Scientist: How does a binder cover a greasy patch while accommodating the acidic side chains around it? That is the problem at this site on a DUF2513 domain-containing protein from Bacillus.

The target sequence is: MELKPEIVRDILLTIEATKPRNKILKLSDLHRFAVSKQYILDDVLYTVEKLVEAEFIKADLDKIEVGQMTYNGHMFLETIKDRNVWEKTKAVVSKVEGVSLSILTDVASSILKSYLIKE

The starting minibinder, 68 residues long, is: SQEEIREELLQEAERYKKKSDSPFKARFMAHYAADFLKENNLPPTPEIAEAIKELKEKAEELKKKEKQ

Backbone model:
């Protein structure tokens, strides 16, 4: 099972857009997300587990309850919201088999820094 | 038909039981199967009830391995 970068970004965007702000996403919300985005459910569940492990999101996986993003999750999402950063990040990590969240984060941060450099 | 729906659900439950290496995935499928039957007014067959039980047992088994 490998991480799919687009699913990572879409889960974080979905959590950010969820109303009310403190709403906990449950089983039906995760299933609806997978169906509406046409993702394989196993990939969505895998991605949720990795986001929790990396402490990008808070969740109670025993109760199937996904809560808010952490500070690190918010900072990562803000980095990859920029379309140029995101498309370049995906292009770089597509050259690597078995992308991890730490690699995805490091590449995204490096690309953002490169765009902030004048000239 | 109702029987075709139950068979598809059973096949999916068996897939998660065999391939899941995660307590979260196994537990998710157990709850999904139960909720799906309830929302469609389909009483569980003994086969589906056993599959749900086995998924919950698989989840607990996998959780114990994570602590080791």
């Amino acid at each position: 099972m490998e991480l799919k970068p687009e699913i990572v970004r879409d889960i974080l965007l979905t959590i950010e857009a969820t109303k009310p702000r403190n709403k906990i996403l449950k089983l039906s919300d995760l299933h609806r997300f997978a169906v509406s985005k046409q993702y394989i459910l196993d990939d969505v569940l895998y991605t949720v587990e990795k986001l929790v492990e990396a402490e990008f999101i808070k969740a109670d996986l025993d109760k199937i309850e996904v809560g808010q993003m952490t500070y690190n999750g918010h900072m990562f999402l803000e980095t990859i919201k920029d379309r140029n950063v995101w498309e370049k990040t995906k292009a770089v990590v597509s050259k690597v088999e078995g992308v991890s969240l730490s690699i995805l984060t490091d590449v995204a941060s490096s690309i953002l820094k490169s765009y902030l450099i004048k000239e | 038909s109702q029987e075709e729906i139950r068979e598809e659900l059973l096949q999916e439950a068996e897939r998660y039981k065999k391939k899941s290496d995660s307590p979260f995935k196994a537990r998710f499928m157990a709850h999904y199967a139960a909720d799906f039957l309830k929302e469609n007014n389909l009483p569980p067959t003994p086969e589906i009830a056993e599959a749900i039980k086995e998924l919950k047992e698989k989840a607990e088994e996998l959780k114990k391995k994570e602590k080791q």

Colleague: The binder's second helix lies across the patch, with its first and third helices reaching the acidic edges. All structures and effects here come from a structural model, so they are plausible but untested predictions.

Scientist: What do F24L and F28Y, in the binder's second helix, do?

Colleague: This mutant is expected to be a far weaker binder. Originally, Phe24 rests against target Leu45, Val48, Glu49, Leu61 and Ile64, and Phe28 against target Leu27, Leu30, Leu41, Leu45 and Ile64. The mutant cannot be placed reliably. Leucine may underfill one spot while tyrosine buries a hydroxyl in the other.

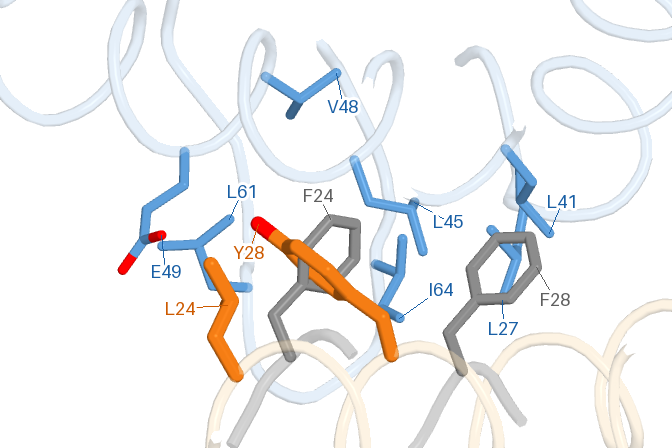
F24L and F28Y, with old side chains gray, new ones orange, and target residues including Leu45 and Ile64 blue. In every panel, a dashed line is a polar contact in that particular model; the description keeps to bonds found in a majority of the models.

Scientist: And Y16M, K25H and F28N?

Colleague: They come out far behind in the prediction, with no dependable pose. Tyr16, in the binder's first helix, normally hydrogen-bonds to target Asp42, and Lys25 lies against target Leu45 and Tyr46. A small, polar asparagine among the target's leucines is suspect, but nothing isolates it.

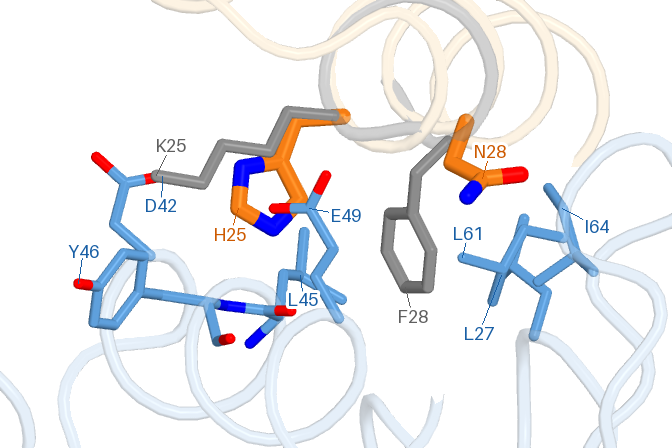
F28N and K25H, overlaid on the earlier pose, near target Leu27, Leu45 and Tyr46.

Scientist: What about S22K with K25E?

Colleague: The pair is predicted to be very harmful, leaving the binder's position uncertain. Its loop residue Ser22 ordinarily hydrogen-bonds to target Glu49. Lysine may be too long for that, and the new glutamate may repel the target's acids.

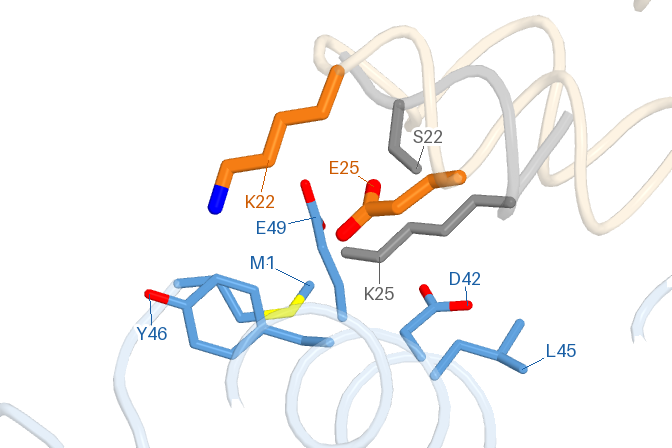
S22K and K25E near target Asp42, Tyr46 and Glu49.

Scientist: Suppose we combine F24R, R27Y and K63E.

Colleague: A much weaker binder is expected, with no clear placement. Binder Arg27 and Lys63, the latter in the third helix, both start with salt bridges to target Asp62. The mutant removes both positive charges and puts another where a ring meets hydrocarbon, any of which could hurt.

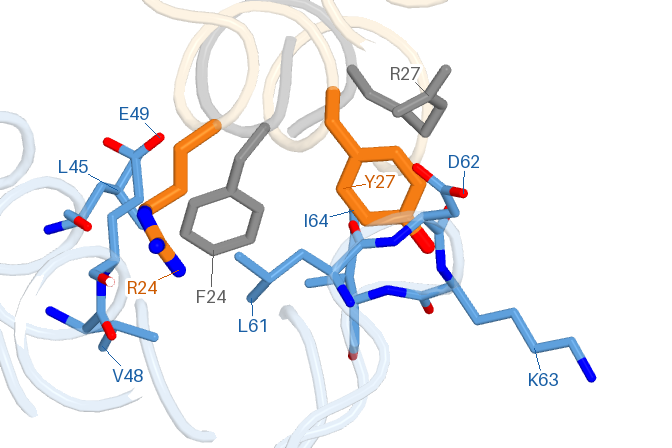
F24R and R27Y, overlaid on the earlier pose, near target Leu45, Leu61 and Asp62.

Scientist: Y16F alone?

Colleague: It comes out behind in the prediction, and its pose is doubtful. Phenylalanine lacks the hydroxyl for bonding to target Asp42, which may matter in this design.

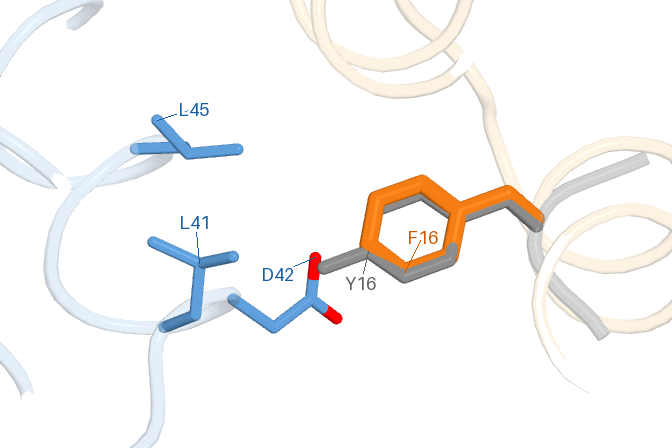
Y16F beside target Leu41, Asp42 and Leu45.

Scientist: How do S22D and F28V fare?

Colleague: They are predicted to be very harmful, and no trustworthy complex emerges. Aspartate could repel target Glu49, the serine's partner, while valine probably reaches less of the leucine patch.

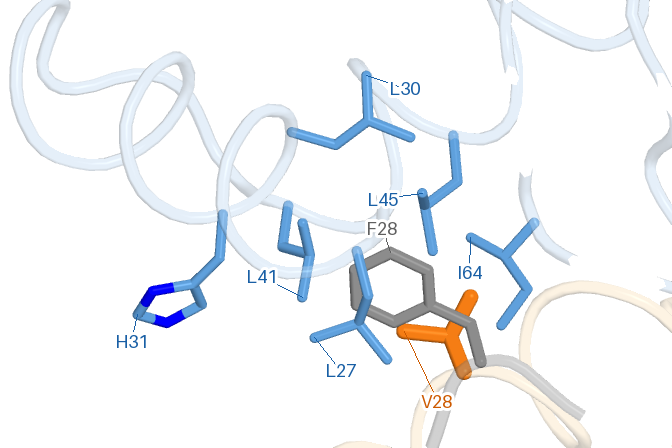
F28V, overlaid on the earlier pose, among target Leu27, Leu30, Leu41 and Leu45.

Scientist: What of R27G, F28Y and Y32H?

Colleague: This mutant is expected to be a weaker binder, and its contacts are unclear. Glycine cannot bridge to target Asp62 and may loosen the helix. The others add polarity, both at the central ring and where binder Tyr32 meets target Leu27 and His31.

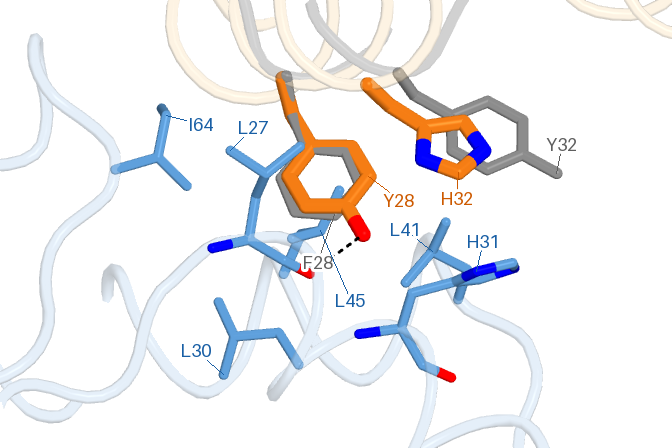
F28Y and Y32H near target Leu27, His31 and Leu41.

Scientist: And A13M with Y32L?

Colleague: That comes out ahead in the prediction and becomes the working design. Binder Leu32 keeps the tyrosine's partners, target Leu27 and His31, and binder Lys63 gains packing against target Asp62. Position 13, in the first helix, has no steady target contact either way. Leucine may fit better, or methionine may support the fold; the contacts don't decide.

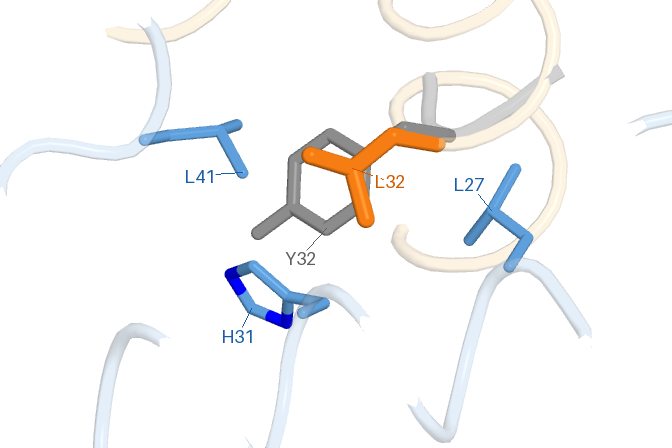
Y32L beside target Leu27, His31 and Leu41.

Scientist: From there, F28Y and L32F?

Colleague: The combination is predicted to be very harmful, with no reliable docking. A hydroxyl in the leucine patch and a bulkier neighbor against target Leu27 and His31 may crowd the interface.

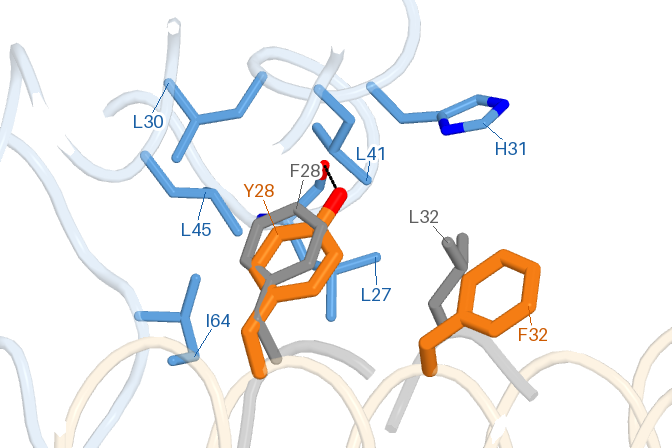
F28Y and L32F near target Leu27, His31 and Leu45.

Scientist: What does R27H do?

Colleague: It is expected to make a far weaker binder. Arginine lies against target Asp62; histidine keeps that contact, hydrogen-bonds to its backbone and also reaches target Ile64. The contacts don't explain the drop, though losing positive charge beside an acid might.

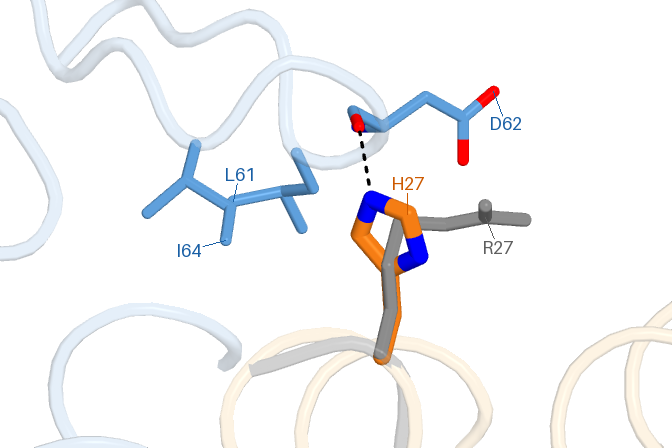
R27H beside target Leu61, Asp62 and Ile64.

Scientist: How about K25A with L32F?

Colleague: The mutant comes out behind in the prediction. Binder Lys25 covers target Leu45 and Tyr46, whereas alanine only grazes Leu45. Binder Phe32 keeps leucine's partners, so losing lysine's long hydrocarbon stem is a plausible, unisolated cause.

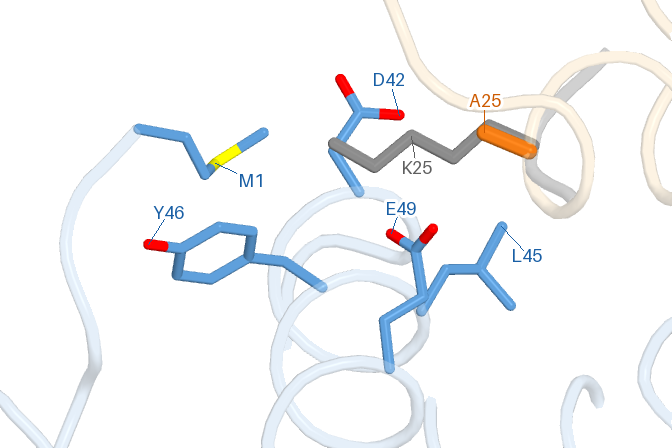
K25A near target Leu45 and Tyr46.

Scientist: And Y16F, H31L and D35M together?

Colleague: They are predicted to be helpful, and all join the working design. Binder Tyr16 by now only brushes target Leu41 and Asp42, while phenylalanine settles against both and Leu45. With no hydrogen bond left to lose, dropping the hydroxyl may cost less than before.

In the second helix, binder Leu31 adds target Leu27 to histidine's contact with Ile64. Met35 lies against target Leu27 and Ser28, where aspartate hardly reaches Leu27. Binder Arg27 gains a hydrogen bond to the backbone of target Asp62, while binder Lys63 loses its packing there. Broader nonpolar coverage probably helps, but no single mutation can take the credit.

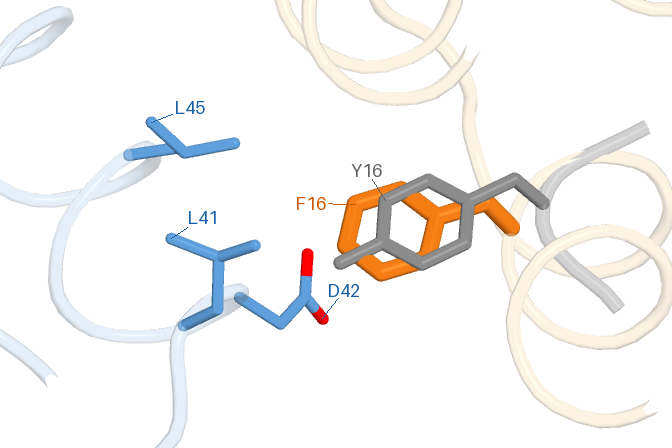
Y16F near target Leu41, Asp42 and Leu45.

Scientist: What about R15Y, in the first helix?

Colleague: This is expected to be a stronger binder, so the mutation is carried forward. Arginine by now scarcely meets target Asp42, whereas tyrosine rests against it and donates a hydrogen bond. That apparently outweighs binder Leu31 losing contact with target Ile64.

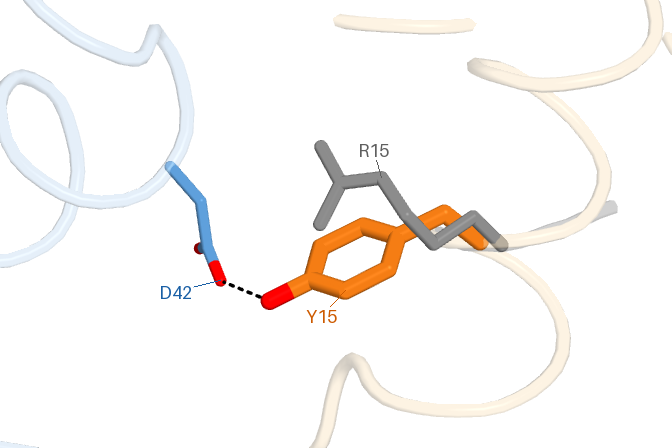
R15Y beside target Asp42.

Scientist: F28V with M35I?

Colleague: They come out far behind in the prediction. Valine retains target Leu27, Leu45 and Ile64 but loses Leu30 and Leu41. Isoleucine loses target Ser28 and only skims Leu27. Binder Arg27 also trades its backbone bond for a salt bridge with target Asp62. Both replacements are shorter and branch near the backbone, which probably suits neither the patch nor the helix.

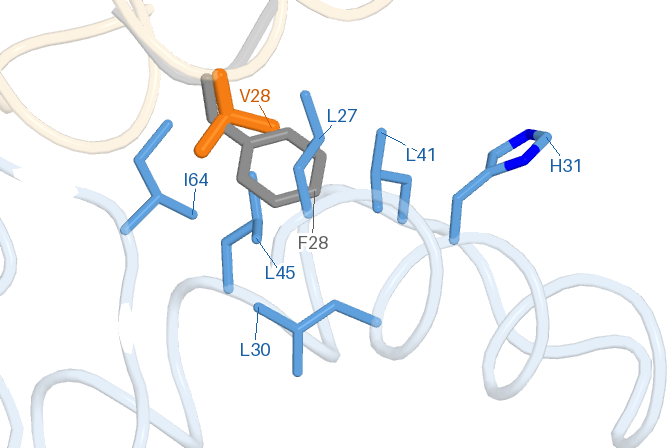
F28V among target Leu27, Leu30, Leu41, Leu45 and Ile64.

Scientist: What happens with F24Y and R27D?

Colleague: They are predicted to be very harmful, and the binding mode becomes uncertain. Aspartate replaces a hydrogen-bond donor with a negative charge beside target Asp62, while tyrosine's hydroxyl may fit poorly near target Val48 and Leu61.

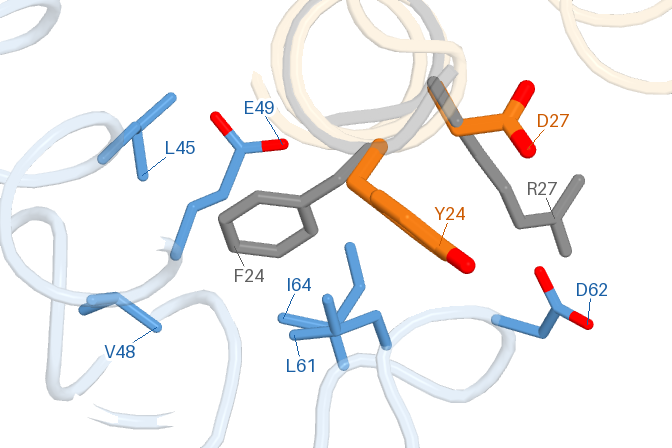
F24Y and R27D, overlaid on the earlier pose, near target Val48, Leu61 and Asp62.

Scientist: And Y15F with L32Y?

Colleague: A weaker binder is expected. Binder Phe15 still touches target Asp42 but cannot hydrogen-bond to it. Binder Tyr32 keeps leucine's contacts and adds a hydrogen bond to target His31. The bond to the charged acid may be worth more, or leucine may simply fit better.

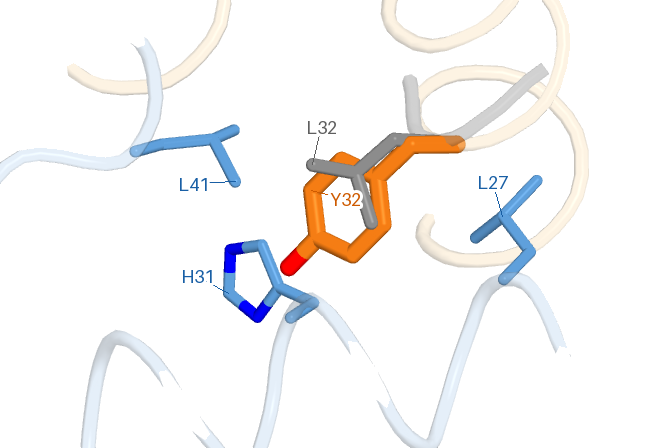
L32Y beside target Leu27, His31 and Leu41.

Scientist: What does K63R do?

Colleague: It is predicted to be harmless but no real gain, so lysine stays. Both side chains form a salt bridge with target Asp62, suggesting that either positive group serves.

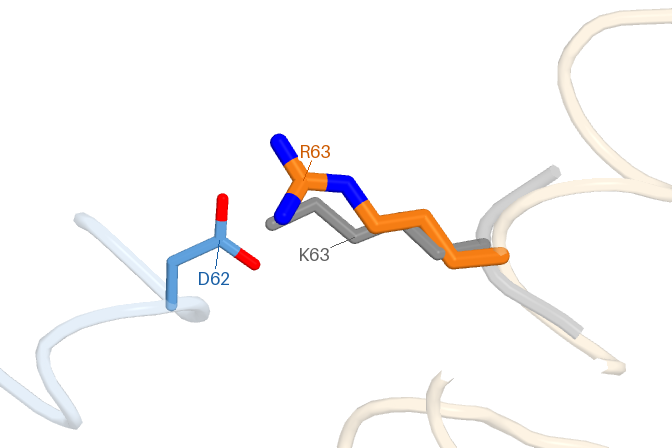
K63R beside target Asp62.

Scientist: And F28R?

Colleague: It comes out far behind in the prediction, without a credible pose. Taking the ring's place would bury a charge among the target's leucines, probably at a heavy cost in lost hydration.

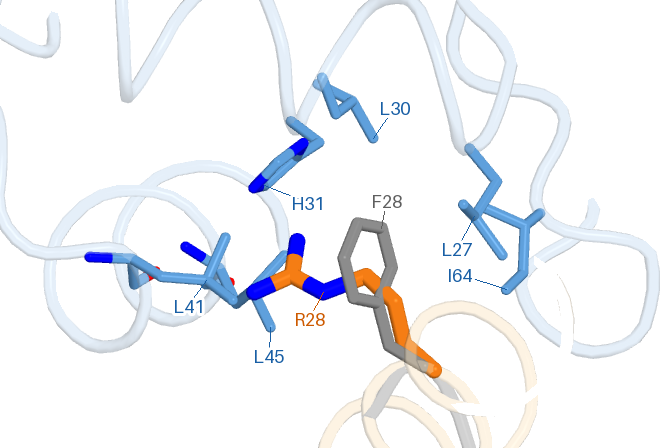
F28R, overlaid on the earlier pose, among target Leu27, Leu30, Leu41 and Leu45.

Scientist: How about F24M with F28M?

Colleague: This mutant is expected to be a far weaker binder and cannot be positioned with confidence. Methionine is nonpolar but flexible, so the surface around target Leu45 and Ile64 seems to need the broad, rigid shape of at least one ring.

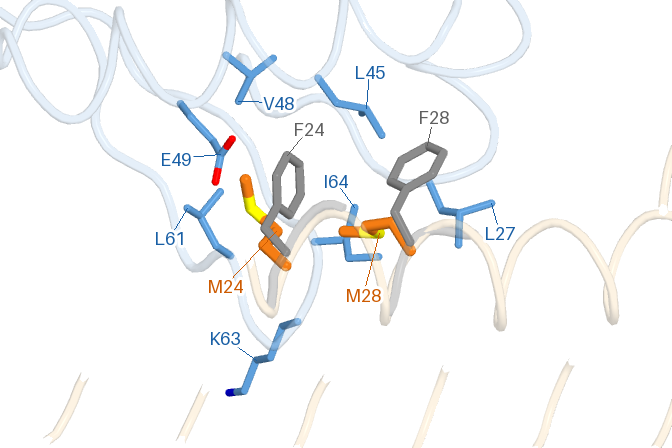
F24M and F28M, overlaid on the earlier pose, near target Leu27, Leu45 and Ile64.

Scientist: Which design is best overall?

Colleague: The one carrying A13M, R15Y, Y16F, H31L, Y32L and D35M. It comes out far ahead of the start in the prediction, with a confidently modelled interface.

Its sequence is: SQEEIREELLQEMEYFKKKSDSPFKARFMALLAAMFLKENNLPPTPEIAEAIKELKEKAEELKKKEKQ

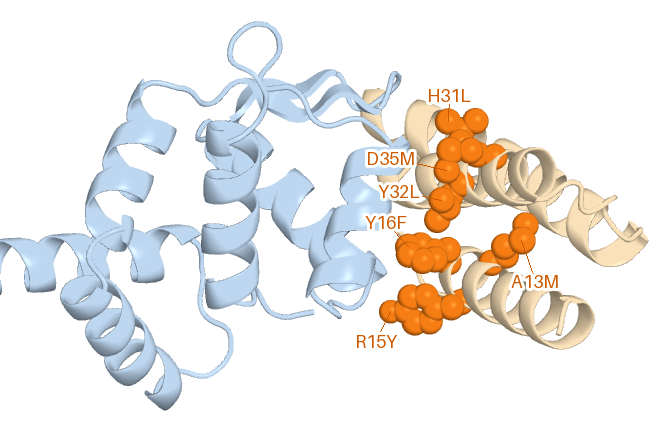
The final complex, with the target pale blue, the binder pale orange and the mutated side chains as orange spheres.

Scientist: So what does this target want from a binder?

Colleague: The predictions favor phenylalanines at binder positions 24 and 28, covering the patch around target Leu45 and Ile64. Around them they favor nonpolar Phe16, Leu31, Leu32 and Met35, although those gains all come in combinations.

At the acidic edge, they favor binder Tyr15 donating a hydrogen bond to target Asp42, and Lys25 bridging to that acid while covering target Leu45 and Tyr46. Binder Ser22 pairs with target Glu49, while Arg27 and either lysine or arginine at position 63 face target Asp62.

They argue against charge at binder position 28 and, from combined mutations, against shrinking the central rings, adding hydroxyls to them, or placing acids opposite the target's own.